Mutating a minibinder against a CENP-V/GFA domain protein

A leucine on a loop of the target, a bacterial CENP-V/GFA domain-containing protein, was the landmark of this site: side chains from both a strand and a helix of the 75-residue starting minibinder gathered around it. Binding was never measured, and all the structures and outcomes described here were computed.

Target sequence: MSTILTGGCQCGAVRYRLKTPPHEVSVCFCRMCQKAAGSYFGAFASSRIGEVEWTRGRPAIFNSSEVAERGFCRDCGTPLTFSYPGLGSLSVSVGSLDDAAAFQPSHAYSIEGRPAWFDELCRLEGSRTEDDIPPGLPEYRSRQHPDHDT

Starting binder: GALEAKVEFEGGYAQIIFRDKKGRRIVIFVDPDVDPEEFAEKVAYIFNLDDEEREELRQAVEAAVAELRRRAAQQ

This is the structural model for those sequences.
């Protein structure tokens, strides 16, 4: 039972490793988390701060309130962290983990900010990437760092 | 009602898990060097805890710090 505990920003300038699995995985629907994530919610894997090892670079910090810090990659903008400094905890954005799907949330914060239609997301008509690529287009090369350490 | 704090000890720190009167789950980590009064005041400010919740948290932190110091003295 080996969970991938590495992660980082999209461009690879900031990378980290969680020394042990996070003690909580959660989502938050507050406006600050929505703005920080550029999404309908933020998703977090929370660890004791000493369990987060920075293996490349460091996040830039935005002080989102007098008590809260949010880390992001200065180069590519990927949201990376949230913390209340001094409380011994540091959360990484679930989307920055190399195997994000392995980190199922168990709690939702600020549920009053959840869109009224949110429960309909899993019933949307959808398409696969392969069905949306026009015939004849060359393969695109992503500038995304691979989902593992290099 | 006031919620009981669950405290777990590992590696020179204590994890404290409790629910406030609003049912909100709060997880914090303390080491033996924290000042229980200052720490509880900070947590109460961040999470808008009332005086009863803050005092219960202060007591939990004080007990955790004392136990951490006891464990460190045992080597």
């Amino acid at each position: 039972m080996s969970t991938i505990l590495t992660g980082g920003c999209q461009c690879g300038a900031v990378r980290y490793r969680l020394k042990t699995p996070p003690h909580e995985v959660s989502v938050c629907f507050c406006r600050m988390c929505q703005k920080a994530a550029g999404s309908y919610f933020g998703a977090f894997a929370s660890s004791r701060i000493g369990e987060v090892e920075w293996t490349r670079g460091r996040p830039a910090i935005f002080n989102s309130s007098e008590v809260a810090e949010r880390g992001f990659c200065r180069d590519c903008g990927t949201p990376l962290t949230f913390s209340y400094p001094g409380l011994g905890s540091l959360s990484v954005s679930v989307g920055s983990l190399d195997d994000a799907a392995a980190f199922q949330p168990s709690h939702a914060y600020s549920i009053e900010g959840r869109p009224a239609w949110f429960d309909e997301l899993c019933r949307l008509e959808g398409s696969r990437t392969e069905d949306d690529i026009p015939p004849g287009l060359p393969e695109y090369r992503s500038r995304q760092h691979p989902d593992h350490d290099t | 009602g006031a919620l009981e704090a669950k405290v777990e000890f590992e590696g020179g720190y204590a994890q404290i898990i409790f629910r406030d009167k609003k049912g909100r789950r709060i997880v914090i980590f303390v080491d033996p060097d924290v000042d229980p009064e200052e720490f509880a005041e900070k947590v109460a400010y961040i999470f808008n805890l009332d005086d009863e919740e803050r005092e219960e948290l202060r007591q939990a932190v004080e007990a955790a710090v004392a136990e951490l110091r006891r464990r460190a003295a045992q080597q």

That leucine, target Leu87, touched Ile28 on the binder's third strand and Phe39, Lys42, Val43 and Ile46 on its first helix. Binder Tyr45, Ile46 and Phe47 together covered target loop residues Glu66, Val67 and Tyr84. From the binder's strands, Tyr13, Arg25, Val27 and Phe29 faced a more polar patch that included target His23, Glu24 and Arg48. Each round mutated the current lead, the best design up to that point.

1. F39Y+K42L+N48G was predicted to be tolerated, with no gain, and the starting design remained the current lead. Tyr39 kept the contact with target Leu87 and added a hydrogen bond to its backbone, while Leu42 traded lysine's hydrogen bond to the backbone of target Pro85 for contact with target Gly86. Possibly offsetting these additions, Phe29 lost its backbone hydrogen bond to target Leu87, and Val43 drew away from that leucine. Binder position 48 made no lasting contact.

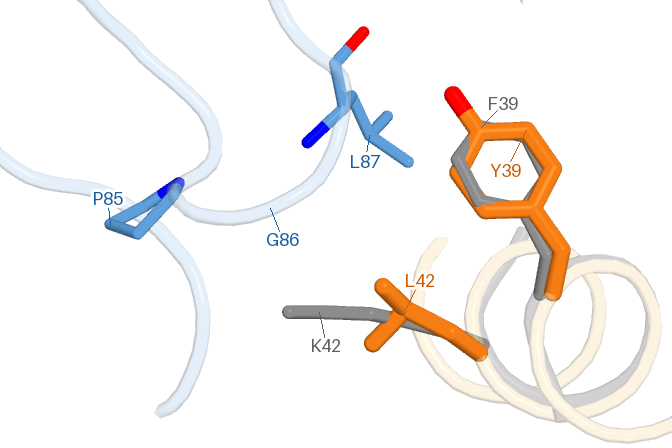
K42L and F39Y are shown near target Pro85, Gly86 and Leu87, with old side chains in gray, new ones in orange and target residues in blue. Dashes in these pictures mark polar contacts in a single prediction; some don't hold up in repeat predictions, and the text doesn't count them.

2. R25L+V27N+K42T underperformed in silico and was discarded. Leu25 could not keep arginine's salt bridge to target Glu24, although its backbone hydrogen-bonded to target Tyr109. Asn27 still touched target His23, but the short Thr42 no longer reached target Pro85 or Leu87. Any of these changes could have contributed.

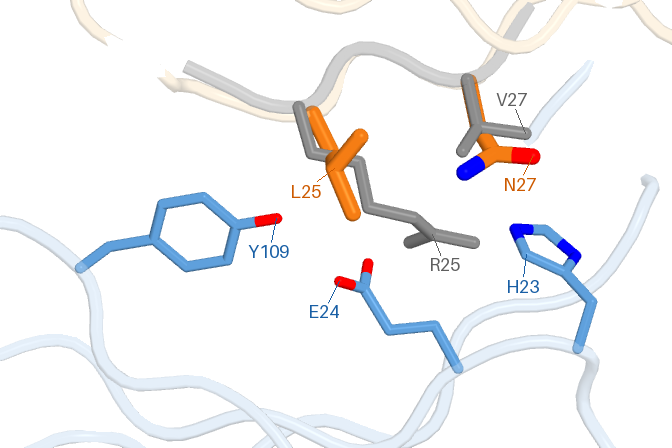
R25L and V27N are shown with target His23, Glu24 and Tyr109.

3. F29V+F39Y+K42L gave a predicted gain and became the current lead. Tyr39 and Leu42 behaved as in round 1. Val29 stayed against target His23 and Arg48 but gave up phenylalanine's contacts with target Leu87, Gly88 and Ser89. Apart from the noncontacting binder position 48, only F29V separated this design from that of round 1, suggesting that a compact nonpolar side chain fitted here better than a large ring.

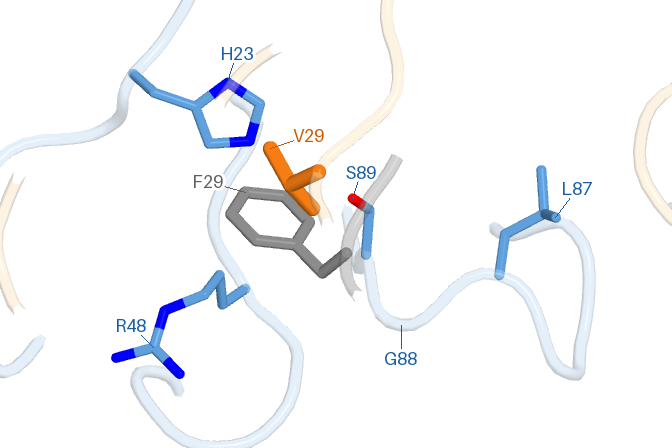
F29V is shown among target His23, Arg48, Leu87, Gly88 and Ser89.

4. Q15K+I46V was predicted to be advantageous, and both mutations were carried forward. On the second strand, Gln15 had only grazed target His23 and Glu24, whereas Lys15 lay against that histidine and hydrogen-bonded to its backbone, as a long chain ending in an amine can. Val46 preserved isoleucine's contacts with target Val67, Tyr84 and Leu87. The lysine offered the more visible explanation, but neither mutation was tested alone.

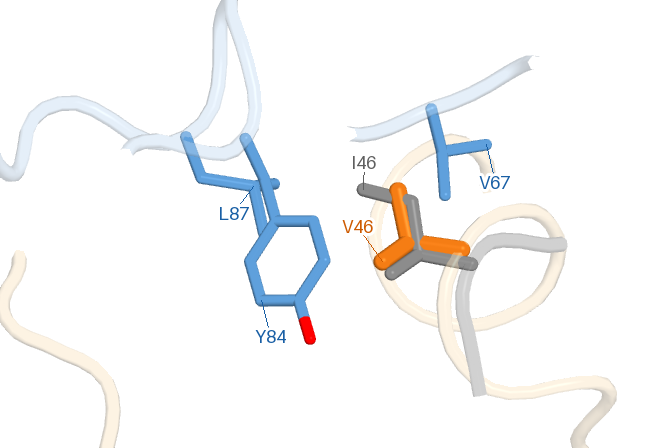
I46V is shown with target Val67, Tyr84 and Leu87.

5. G11E+Y13W+V34T outperformed the current lead in silico and replaced it. Tyr13, on the second strand, had rested on target Arg48; the broader Trp13 reached target His23 as well, and Val29 gained contact with target Gly88. Loop residues Glu11 and Thr34 had no lasting contact with the target. An indole ring stacks well with arginine and histidine, a plausible reason for the gain, although the credit belongs to the set.

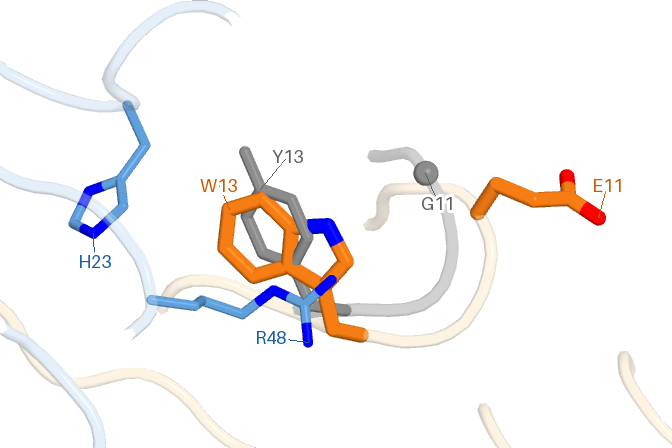
Y13W and G11E are shown with target His23 and Arg48.

6. A5V+N48G left the prediction essentially unchanged and was not kept. Both positions lay in binder loops and did not engage the target before or after mutation.

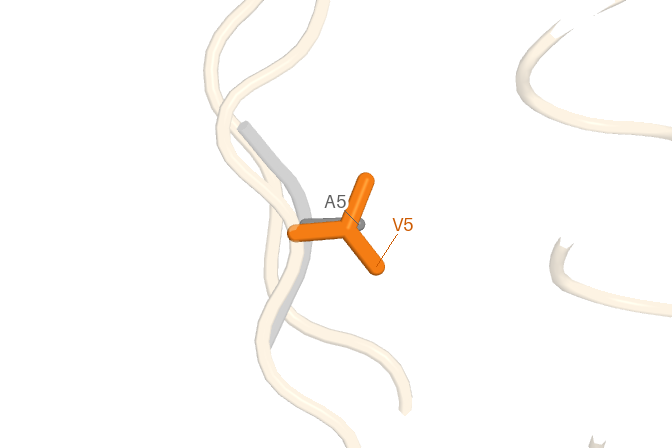
A5V is shown, with no target residue near enough to draw.

7. I17V+Y45H+Q74A was about as likely to bind, by the model, and the current lead stood. Tyr45 had hydrogen-bonded to target Glu66 and leaned on target Val67, while the smaller His45 merely brushed that valine. Binder positions 17 and 74 were outside the interface. The tyrosine's hydrogen bond thus appeared dispensable.

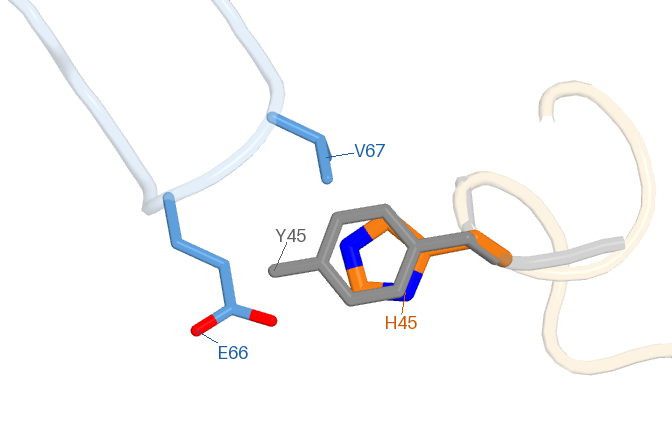
Y45H is shown beside target Glu66 and Val67.

8. A2V+N48G+A72E brought neither a predicted gain nor a loss and was set aside. The two loop positions and position 72, on the second helix, formed no persistent contact with the target in either design.

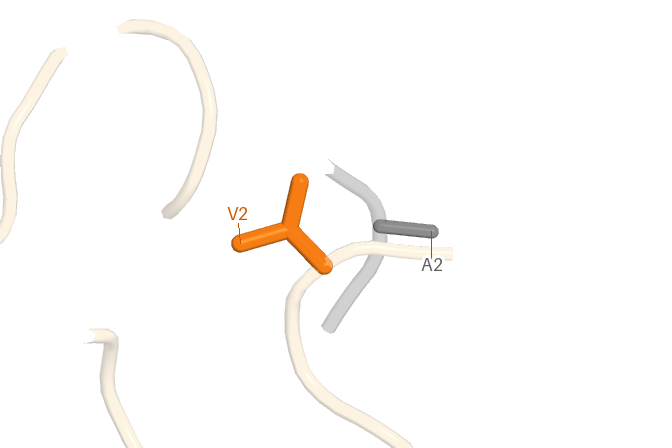
A2V is shown, with the target too distant to appear.

9. E4N+E10F was neutral in silico and was not adopted. Neither loop position 4 nor first-strand position 10 engaged the target, so the new aromatic ring found no partner there.

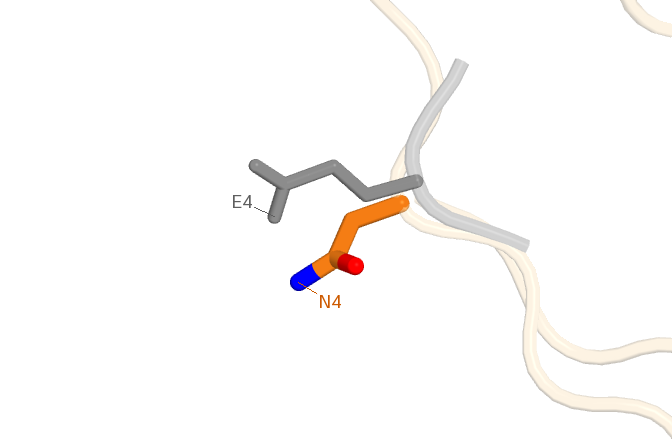
E4N is shown without any nearby target residue.

10. K15R+V29T+F47W was predicted to be severely damaging and was rejected. Arg15 lost the hydrogen bond to the backbone of target His23. Trp47 lay on target Leu87, whereas Phe47 had met target Tyr84, and Val46 lost its own contact with that leucine. Thr29 left target Gly88 but hydrogen-bonded to target Arg48, which also gained a salt bridge from binder Asp31. These new polar bonds evidently did not compensate, though the round could not single out a cause.

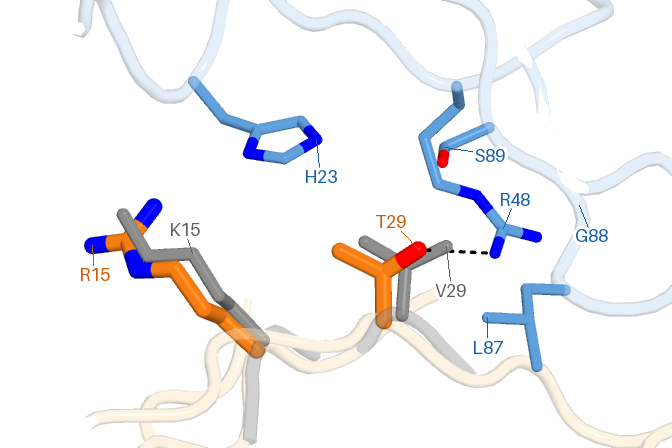
V29T and K15R are shown with target His23, Arg48, Leu87, Gly88 and Ser89.

11. N48G+E62A was predicted to be tolerated, leaving the current lead in place. Neither the binder's loop asparagine nor its second-helix glutamate had held on to the target, and their replacements did not either.

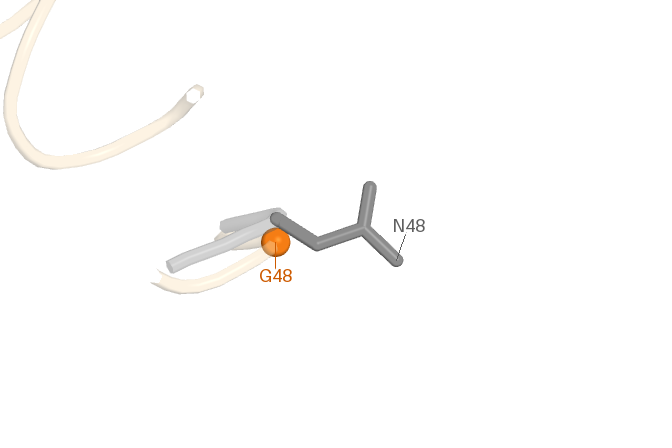
N48G is shown, with no target residue in drawing range.

12. R25L+Y39F performed about as well as the current lead in silico and was not retained. Leu25 still touched target His107 but lost the salt bridge to target Glu24 and the hydrogen bond to target Tyr109. Phe39 stayed on target Leu87 without bonding to its backbone. Elsewhere, Val27 met target Glu24 and Val29 left target Gly88. The lost polar bonds seemed to matter little, hinting that V27N or K42T lay behind round 2, albeit in a different background.

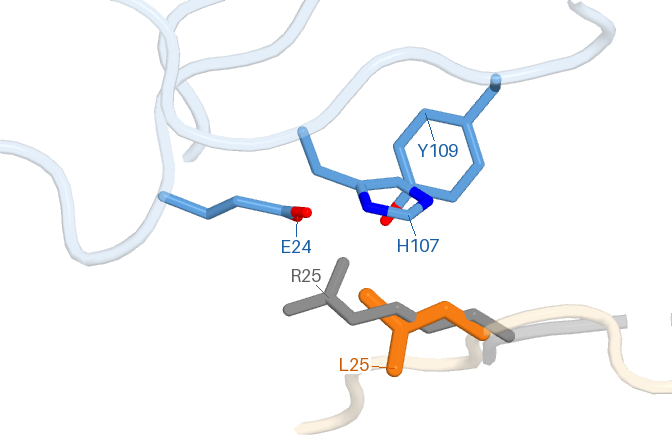
R25L is shown with target Glu24, His107 and Tyr109.

13. R25L+F47W produced a large predicted loss and was dropped. Leu25 behaved as in round 12, where it had been tolerated, which pointed to F47W. Trp47 lost phenylalanine's contact with target Tyr84 and found no stable substitute, while Val46 again parted from target Leu87. Together with round 10, this suggested that tryptophan was too bulky to let this end of the helix settle against the target.

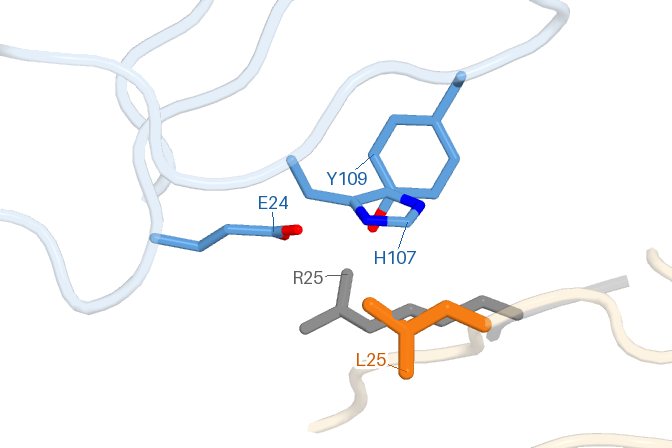
R25L is shown alongside target Glu24, His107 and Tyr109.

14. F9Y+E37A+Q74A made no appreciable difference to the prediction, and the current lead was kept. None of these positions engaged the target, not even position 37, which lay on the helix that met target Leu87.

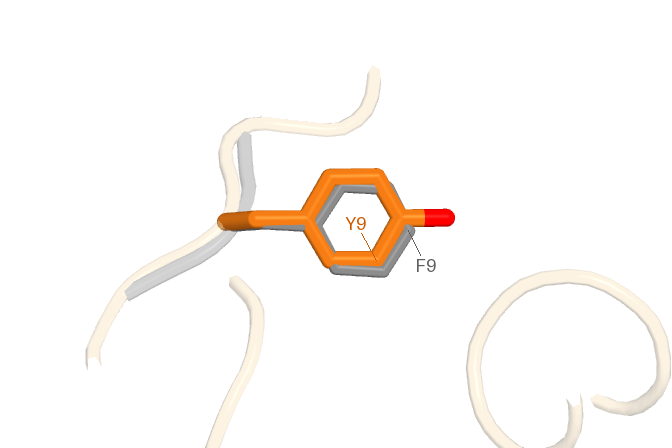
F9Y is shown, with no target residue close by.

15. With E10F+K22R+R24Q, the design was neither more nor less likely to bind, by the model, and nothing was carried forward. All three binder positions lacked lasting target contacts, including position 24, whose side chain would be expected to point to the opposite face of the strand from Arg25.

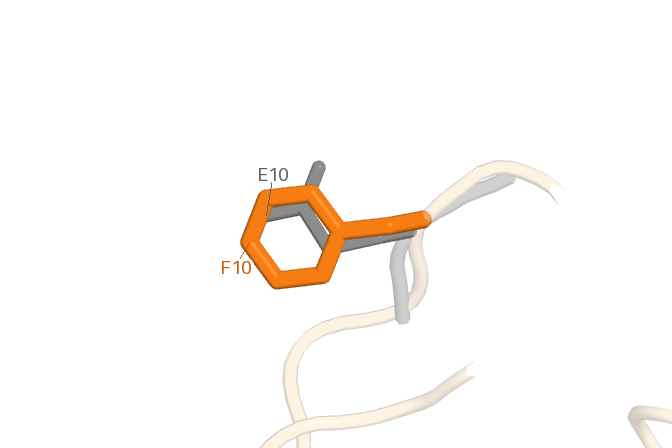
E10F is shown, with the target out of range.

16. V29S+L42Q+V43R was far less likely to bind, by the model, and was discarded. In the current lead, Val29 touched target His23, Arg48 and Gly88, Leu42 covered target Gly86 and Leu87, and Val43 skimmed that leucine. The variant could not be placed reliably on the target, so its contacts offered no explanation. Replacing so much nonpolar surface with polar or charged groups was a plausible cause.

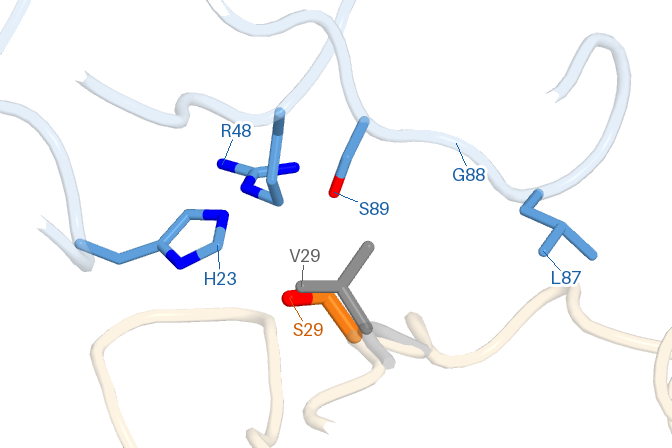
V29S is shown with the variant laid onto the earlier design's pose, near target His23, Arg48, Leu87, Gly88 and Ser89.

17. V29L+Y39R+V46G underperformed heavily in silico and was rejected. Gly46 hydrogen-bonded through its backbone to target Tyr84 but had no side chain to fill the space among target Val67, Tyr84 and Leu87; glycine also tends to destabilize helices. Arg39 shifted to target Gly86, and Leu42 lost target Leu87, although Val43 and Phe47 picked up contacts on that loop. Leu29 recovered the contacts of the original Phe29. Poorer packing around target Leu87 may explain the loss, but no single mutation was isolated.

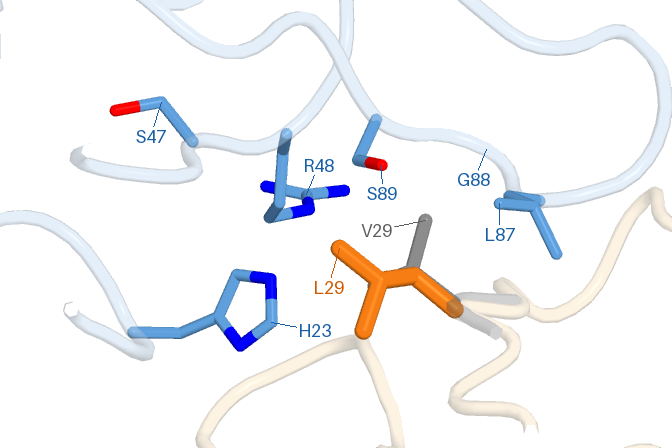
V29L is shown with target His23, Ser47, Arg48, Leu87, Gly88 and Ser89.

18. K15E+Y39F+V46G was predicted to bind much more weakly and was not kept. No dependable arrangement of the complex emerged. Since Y39F had been tolerated in round 12, suspicion fell on the other mutations: Glu15 could not donate lysine's hydrogen bond to the backbone of target His23, and Gly46 removed the side chain that had met target Val67, Tyr84 and Leu87.

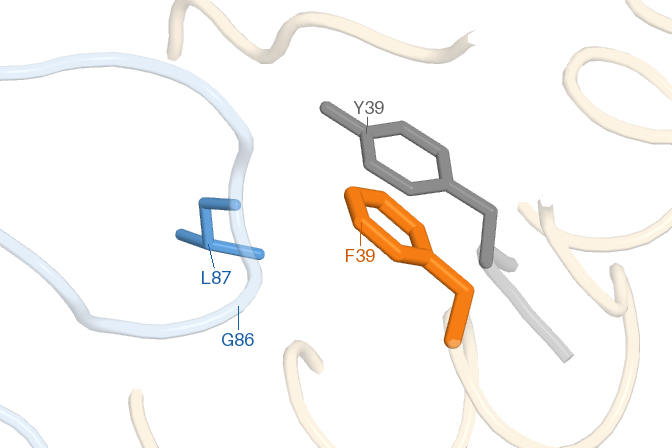
Y39F is shown with target Gly86 and Leu87.

The best design overall came from round 5. It carried G11E+Y13W+Q15K+F29V+V34T+F39Y+K42L+I46V, far outperformed the starting design in silico, and had a confidently predicted interface.

Final binder: GALEAKVEFEEGWAKIIFRDKKGRRIVIVVDPDTDPEEYAELVAYVFNLDDEEREELRQAVEAAVAELRRRAAQQ

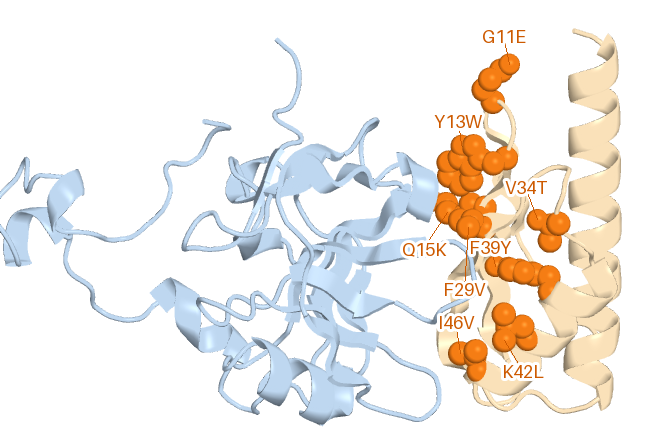
The whole final complex is shown with the target in pale blue, the binder in pale orange and side chains that differ from the start as orange spheres.

Taken together, the predictions favored a close nonpolar fit around target Leu87 and Tyr84, supplied by the binder's first helix: tyrosine or phenylalanine at 39, leucine at 42, valine at 43 and 46, and phenylalanine at 47. Facing target His23 and Arg48, they favored a compact valine at binder position 29, with tryptophan at 13 and lysine at 15, though those last two were introduced only alongside other mutations. The polar bonds of binder Arg25, Tyr39 and Tyr45 appeared optional, and rounds confined to positions outside the interface changed little. The predictions argued most directly against tryptophan at 47, and also against combinations that placed glycine at 46, replaced Lys15, or brought polar side chains into the nonpolar surface formed by binder positions 29, 42 and 43.